Side-chain replacements in a nanobody designed against acylphosphatase

The target was an acylphosphatase from Bacteroidota: MPIAFEITIKGKVQGVFYRASTRDKATELGISGWCMNLDNGDVLIHAEGERVDLNALLLWCKVGPPKAKVDQVLHRETELKNYSGFRIRRA

The starting nanobody, numbered sequentially along its chain, was: EVQLVESGGRLVRTGGSLRLSCAASGFTSSLRTMGWFRQAPGKEREVVAAITLRDGLPWHADFVKGRFTISRDNAKNTVYLQMNSLKPEDTAVYYCAAGEGGFSESRLKYWGQGTQVTVSS

The two are predicted to dock like this:
């Protein structure tokens, strides 16, 4: 049964291809949802999938793309919205 | 079609080590994930470890933490499961699986025949 996580990425994570890399990783893991830059410098992710795949995404998020400097990854379970595919969203 | 061939399962003593191999052949260009599952008698099949084929992101279940390591060799379309510090509760049929995205059983379309691992006390 799919579930949903809201994930917040803190650090030097904007302007370093974090959102594009997240889309690619989510697609590879079969995860639907979206990611976006927040005004405070964070990246916000809504991710829907099986728990094993979401946990794998979380592990990847702690590292991110090569130029990212990830300080913290926070997550919580949230409501499914049943998105199709994974996209980059603008605020 | 994709065919998966497992090898390496055998009888081993508690504390021993074993490496399983799974070679993929056929229409492998669409594969994005591969992994290992196991099923002990009377139990549900469970994911042991999985890996993304493009960039090699591994994932391991908590119950094998620090003991098992999944790896890949994309040139050979092969994934491996290195199993160290084996315990009797690791006794199971180990299955290789592959799919076009995701690590969960529902997302892995192709399955091998299984290889028996038996850990004696």
């Amino acid at each position: 049964m799919p579930i949903a996580f809201e994930i917040t990425i803190k650090g030097k994570v904007q302007g370093v291809f974090y959102r594009a890399s997240t889309r690619d990783k989510a697609t590879e893991l079969g995860i639907s949802g979206w990611c976006m830059n927040l005004d405070n410098g964070d990246v916000l992710i809504h991710a829907e999938g099986e728990r094993v795949d979401l946990n794998a995404l979380l592990l990847w998020c702690k590292v991110g793309p090569p130029k990212a400097k990830v300080d913290q990854v926070l997550h919580r379970e949230t409501e499914l919205k049943n998105y199709s595919g994974f996209r980059i969203r603008r605020a | 079609e994709v065919q998966l061939v497992e090898s390496g399962g055998r009888l081993v003593r508690t504390g021993g080590s074993l490496r399983l191999s799974c070679a993929a052949s056929g229409f492998t260009s669409s594969l994005r994930t591969m992994g290992w599952f196991r099923q002990a008698p009377g139990k549900e099949r469970e994911v042991v470890a999985a890996i993304t084929l493009r960039d090699g992101l591994p994932w391991h279940a908590d119950f094998v933490k620090g003991r098992f390591t999944i790896s890949r060799d994309n040139a050979k379309n092969t994934v491996y499961l290195q199993m160290n510090s084996l315990k009797p509760e690791d006794t199971a049929v180990y299955y290789c699986a592959a799919g076009e995205g995701g690590f969960s059983e529902s997302r892995l379309k192709y399955w091998g025949q299984g290889t028996q691992v038996t850990v004696s006390s």

All structures and effects on binding described here were predicted by computation, and none was measured.

The first mutant, L57N in CDR2, was predicted to be tolerated. The binder's leucine had rested against target K25 and W60, whereas the polar asparagine scarcely reached either. Binder R54 gained packing against target E28, which may have offset the loss. The starting design remained the template, the best design so far.

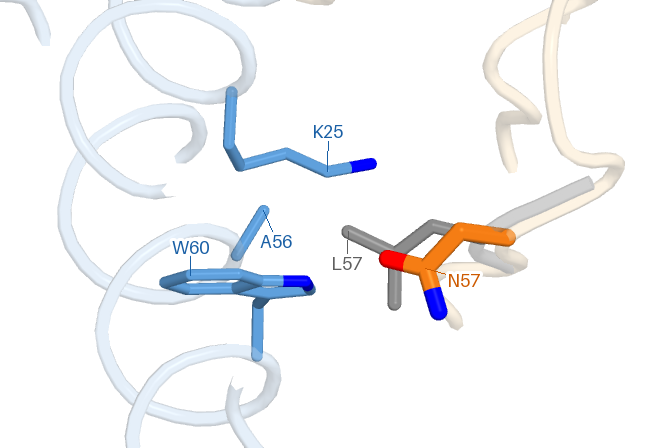
L57N beside target K25, A56 and W60, with the old side chain in gray, the new one in orange and target residues in blue. These views use one predicted model apiece and draw its polar contacts as dashes; the discussion ignores those that don't recur across predictions.

S104R, in CDR3, brought a large predicted loss. The serine had lain against target E50, and with arginine the nanobody could not be placed reliably. A nearby glutamate was evidently not enough to make this bulky, positive side chain fit.

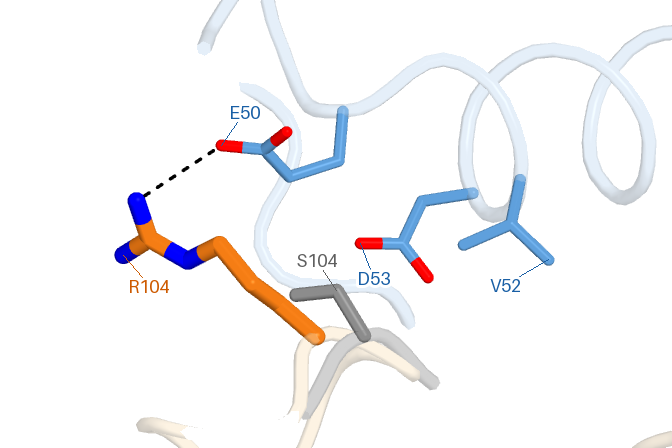
S104R with target E50, V52 and D53.

The neighbouring replacement F103M was predicted to be damaging. The phenylalanine had packed against target L29, V52 and A56 while its backbone hydrogen-bonded to target D53. No dependable pose emerged for the mutant, but this hydrophobic patch may suit a rigid ring better than a flexible methionine.

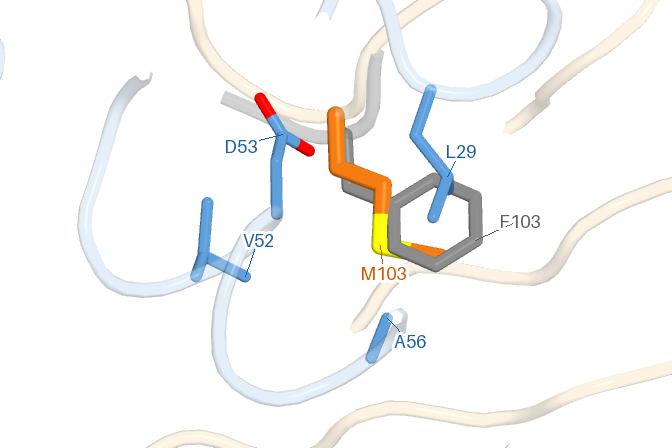
F103M with target L29, V52, D53 and A56.

With T52Y in CDR2, the nanobody was less likely to bind, by the model. The threonine had sat against target E28, where a much larger tyrosine may have lacked room, although the mutant's placement was too uncertain to confirm this.

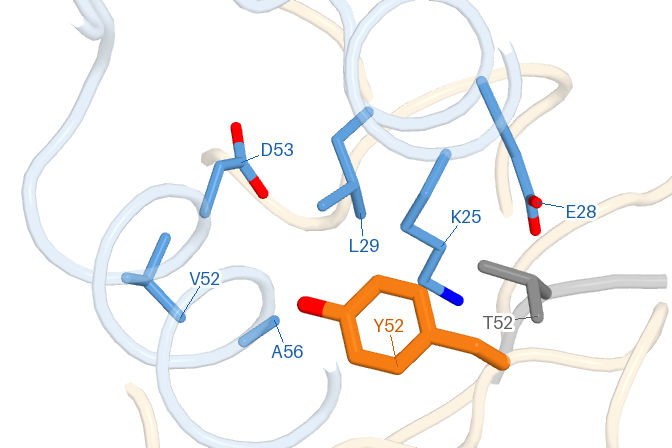
T52Y among target residues including K25, E28 and L29.

The CDR3 double replacement G101A/L108M gave a large predicted gain and became the template. The glycine had grazed target E28, L29 and G30, and alanine added only a marginal approach to target T27. Binder residue 108 made no consistent target contact in either form. The contacts therefore did not explain the gain. Stiffening or repacking of the loop was possible, but neither replacement could be credited alone.

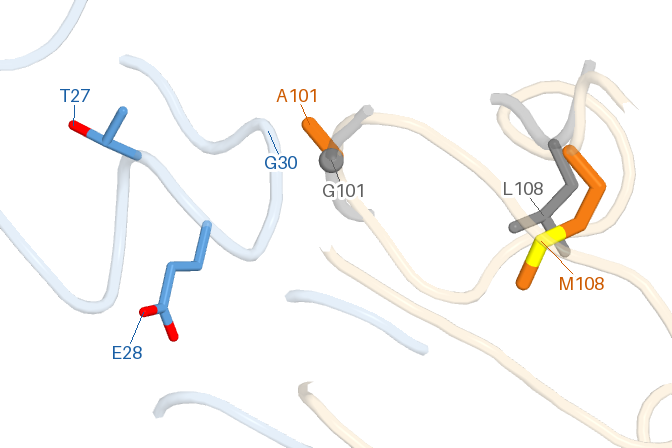
G101A/L108M with target T27, E28 and G30.

On this template, R54K in CDR2 produced a predicted loss. The arginine had packed against target E28 and formed a salt bridge with it, despite lying near the positive target K25. Lysine kept the charge but hardly met E28, suggesting that the reach and broad guanidinium group of arginine mattered.

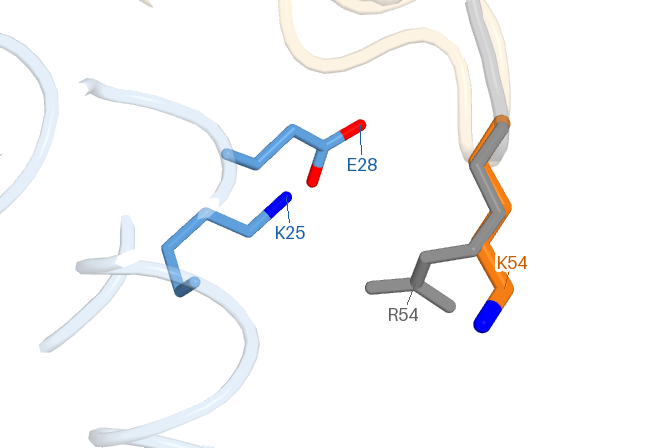
R54K with target K25 and E28.

G102Y, in CDR3, was predicted to be severely damaging. The glycine backbone had hydrogen-bonded to the backbone of target E28, and the mutant had no trustworthy pose. So close an approach between main chains probably left little space for an aromatic ring.

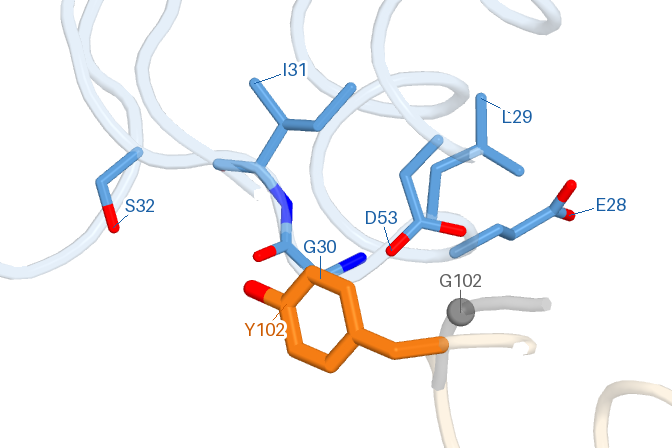
G102Y laid onto the template's pose, near target E28, L29, G30 and D53.

The model rated the CDR2 mutant R54E/L57Q less likely to bind. At binder position 54, the salt bridge with target E28 gave way to two negative charges close together. Glutamine at 57 kept the packing on target W60 and now hydrogen-bonded to target K25, as did binder T52. Charge repulsion was a plausible cause, though the two replacements were not tested separately.

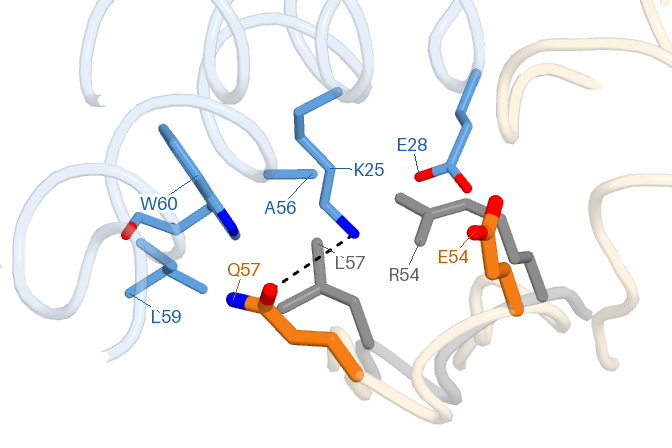
R54E/L57Q with target residues including K25, E28 and W60.

A large predicted loss followed G102N. The template's backbone hydrogen bond to target E28 again gave way to an uncertain pose. Since asparagine fared as badly as tyrosine, the position may have needed glycine's minimal size or its unusual backbone freedom.

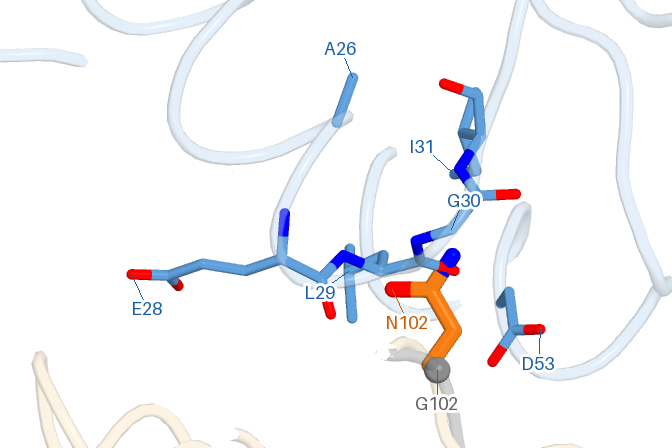
G102N laid onto the template's pose, near target E28, L29, G30 and D53.

D55N, in CDR2, left the nanobody far less likely to bind, by the model. The aspartate had formed a salt bridge with target K25 while lying near the like-charged target E28. The neutral amide packed against both, and binder residues 52, 54 and 55 gained hydrogen bonds to E28. However, the bridge to K25 disappeared, along with that between binder R54 and target E28. The added hydrogen bonds apparently could not replace the paired charges.

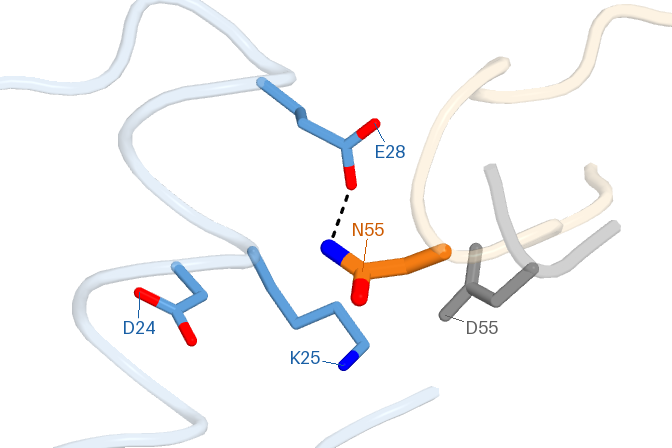
D55N with target D24, K25 and E28.

P58A, also in CDR2, was predicted to be advantageous and was carried forward. Proline and alanine both only brushed target L59, but the adjacent binder L57 gained packing against target A56. Removing the proline's backbone constraint may have let the loop settle against the target helix.

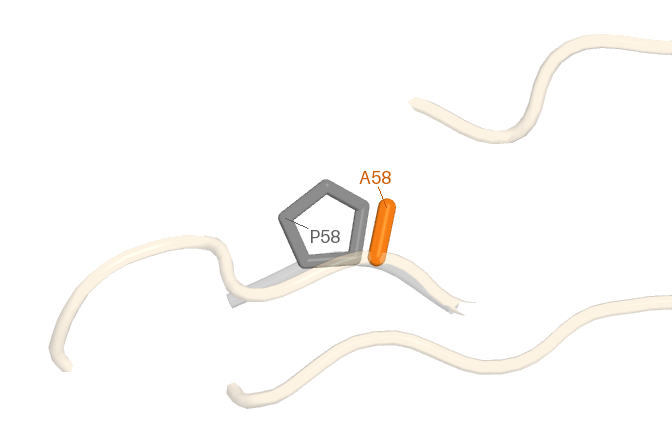
P58A, with no target residue close enough to be drawn.

L57E caused a large predicted loss relative to the new template. The leucine had packed against target K25, A56 and W60. Glutamate lost the A56 contact while adding a salt bridge to K25 and a hydrogen bond to the W60 backbone. These bonds may not have repaid the cost of stripping water from a charge in a partly hydrophobic site, a cost that would have been lower for the neutral asparagine tolerated earlier.

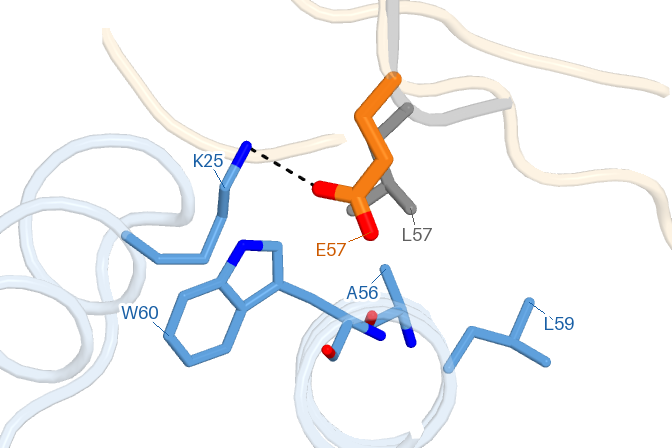
L57E with target K25, A56, L59 and W60.

At the same position, L57F yielded a predicted gain and became the template. The ring kept leucine's contacts with target K25, A56 and W60 and extended to target L59, probably covering the nonpolar surface more fully. Elsewhere in the binder, framework V47 met target V52, T52 hydrogen-bonded to target K25, and the S104 backbone bonded to target D53, while F103 lost its packing on target V52.

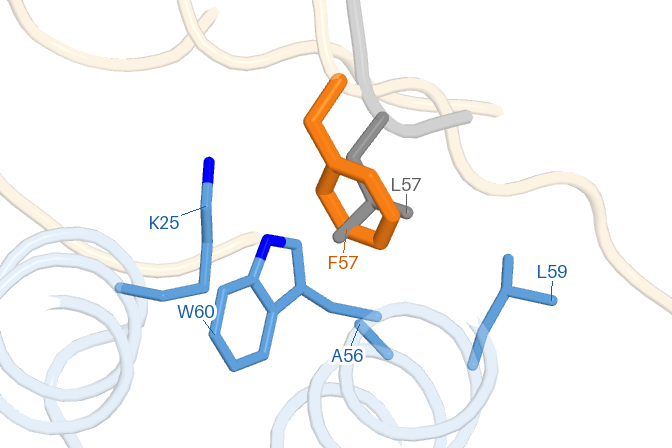
L57F with target K25, A56, L59 and W60.

The CDR2 replacement W59L left predicted binding essentially unchanged and was not retained. The tryptophan had covered target V52 and A56, whereas leucine reached only A56. Binder T52 and F57 also lost their contacts with target K25, so these interactions seemed dispensable in this setting.

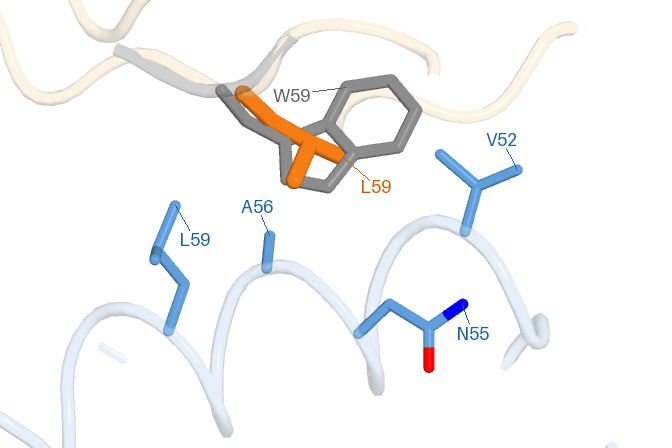
W59L with target V52, N55, A56 and L59.

F57V/S104H was predicted to be damaging. Of the ring's partners, valine kept only target W60. Histidine retained the packing on target E50 and the backbone bond to target D53, and added target V52, but lost serine's side-chain bond to D53. Binder W59 and F103 gained packing, while binder V47 and T52 lost contacts. Reduced coverage at position 57 may have been responsible, although the histidine could have contributed.

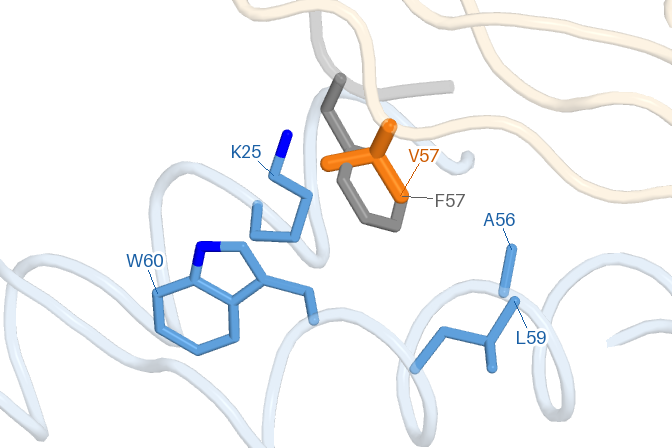
The F57V replacement with target K25, A56, L59 and W60.

S104K was predicted to be tolerated, and the template stayed as it was. Lysine gave up serine's hydrogen bonds to target D53 for a salt bridge with target E50 and packing on target V52, which binder V47 no longer contacted. The exchange appeared roughly even. Positive charge alone was thus unlikely to explain the loss with S104R, which may have reflected arginine's shape or the earlier template.

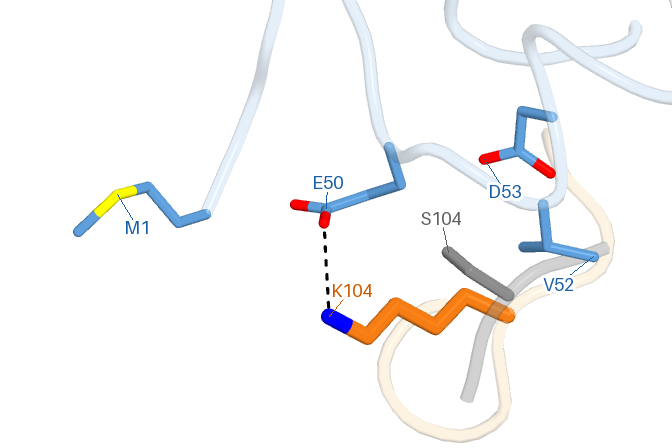
S104K with target M1, E50, V52 and D53.

The best design overall carried L57F/P58A/G101A/L108M. Its interface was modelled with confidence, and it was predicted to be far more likely to bind than the starting nanobody. Its sequence was: EVQLVESGGRLVRTGGSLRLSCAASGFTSSLRTMGWFRQAPGKEREVVAAITLRDGFAWHADFVKGRFTISRDNAKNTVYLQMNSLKPEDTAVYYCAAGEAGFSESRMKYWGQGTQVTVSS

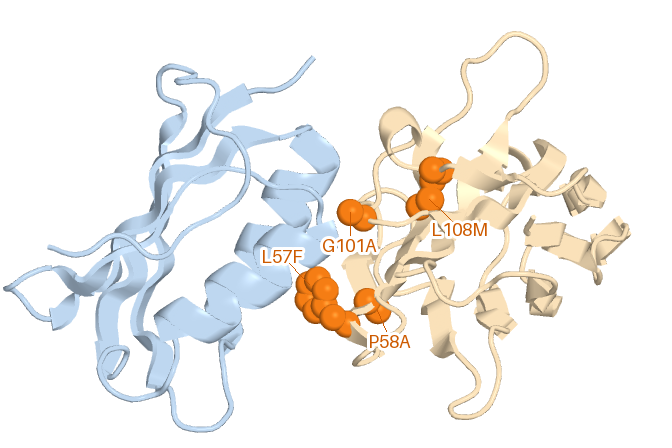
The final complex, with the target in pale blue, the binder in pale orange and side chains that differ from the start as orange spheres.

Taken together, the predictions favored a binder that answered the target's K25 and E28 with opposite charges, D55 and R54, and covered its nonpolar helical surface with aromatic rings. Binder F57 served target A56, L59 and W60, and binder F103 served target L29 and A56. The predictions also favored glycine at binder position 102 for the backbone bond to target E28, a compact threonine at 52, alanine over proline at 58, and A101 with M108 as a pair. There was more latitude at binder positions 59, which accepted leucine, and 104, which accepted lysine. The changes to avoid, by the model, were neutralizing D55, shortening R54 or probably reversing its charge, placing a negative charge at 57, adding bulk at 52 or 102, removing the ring at 103, and introducing arginine at 104.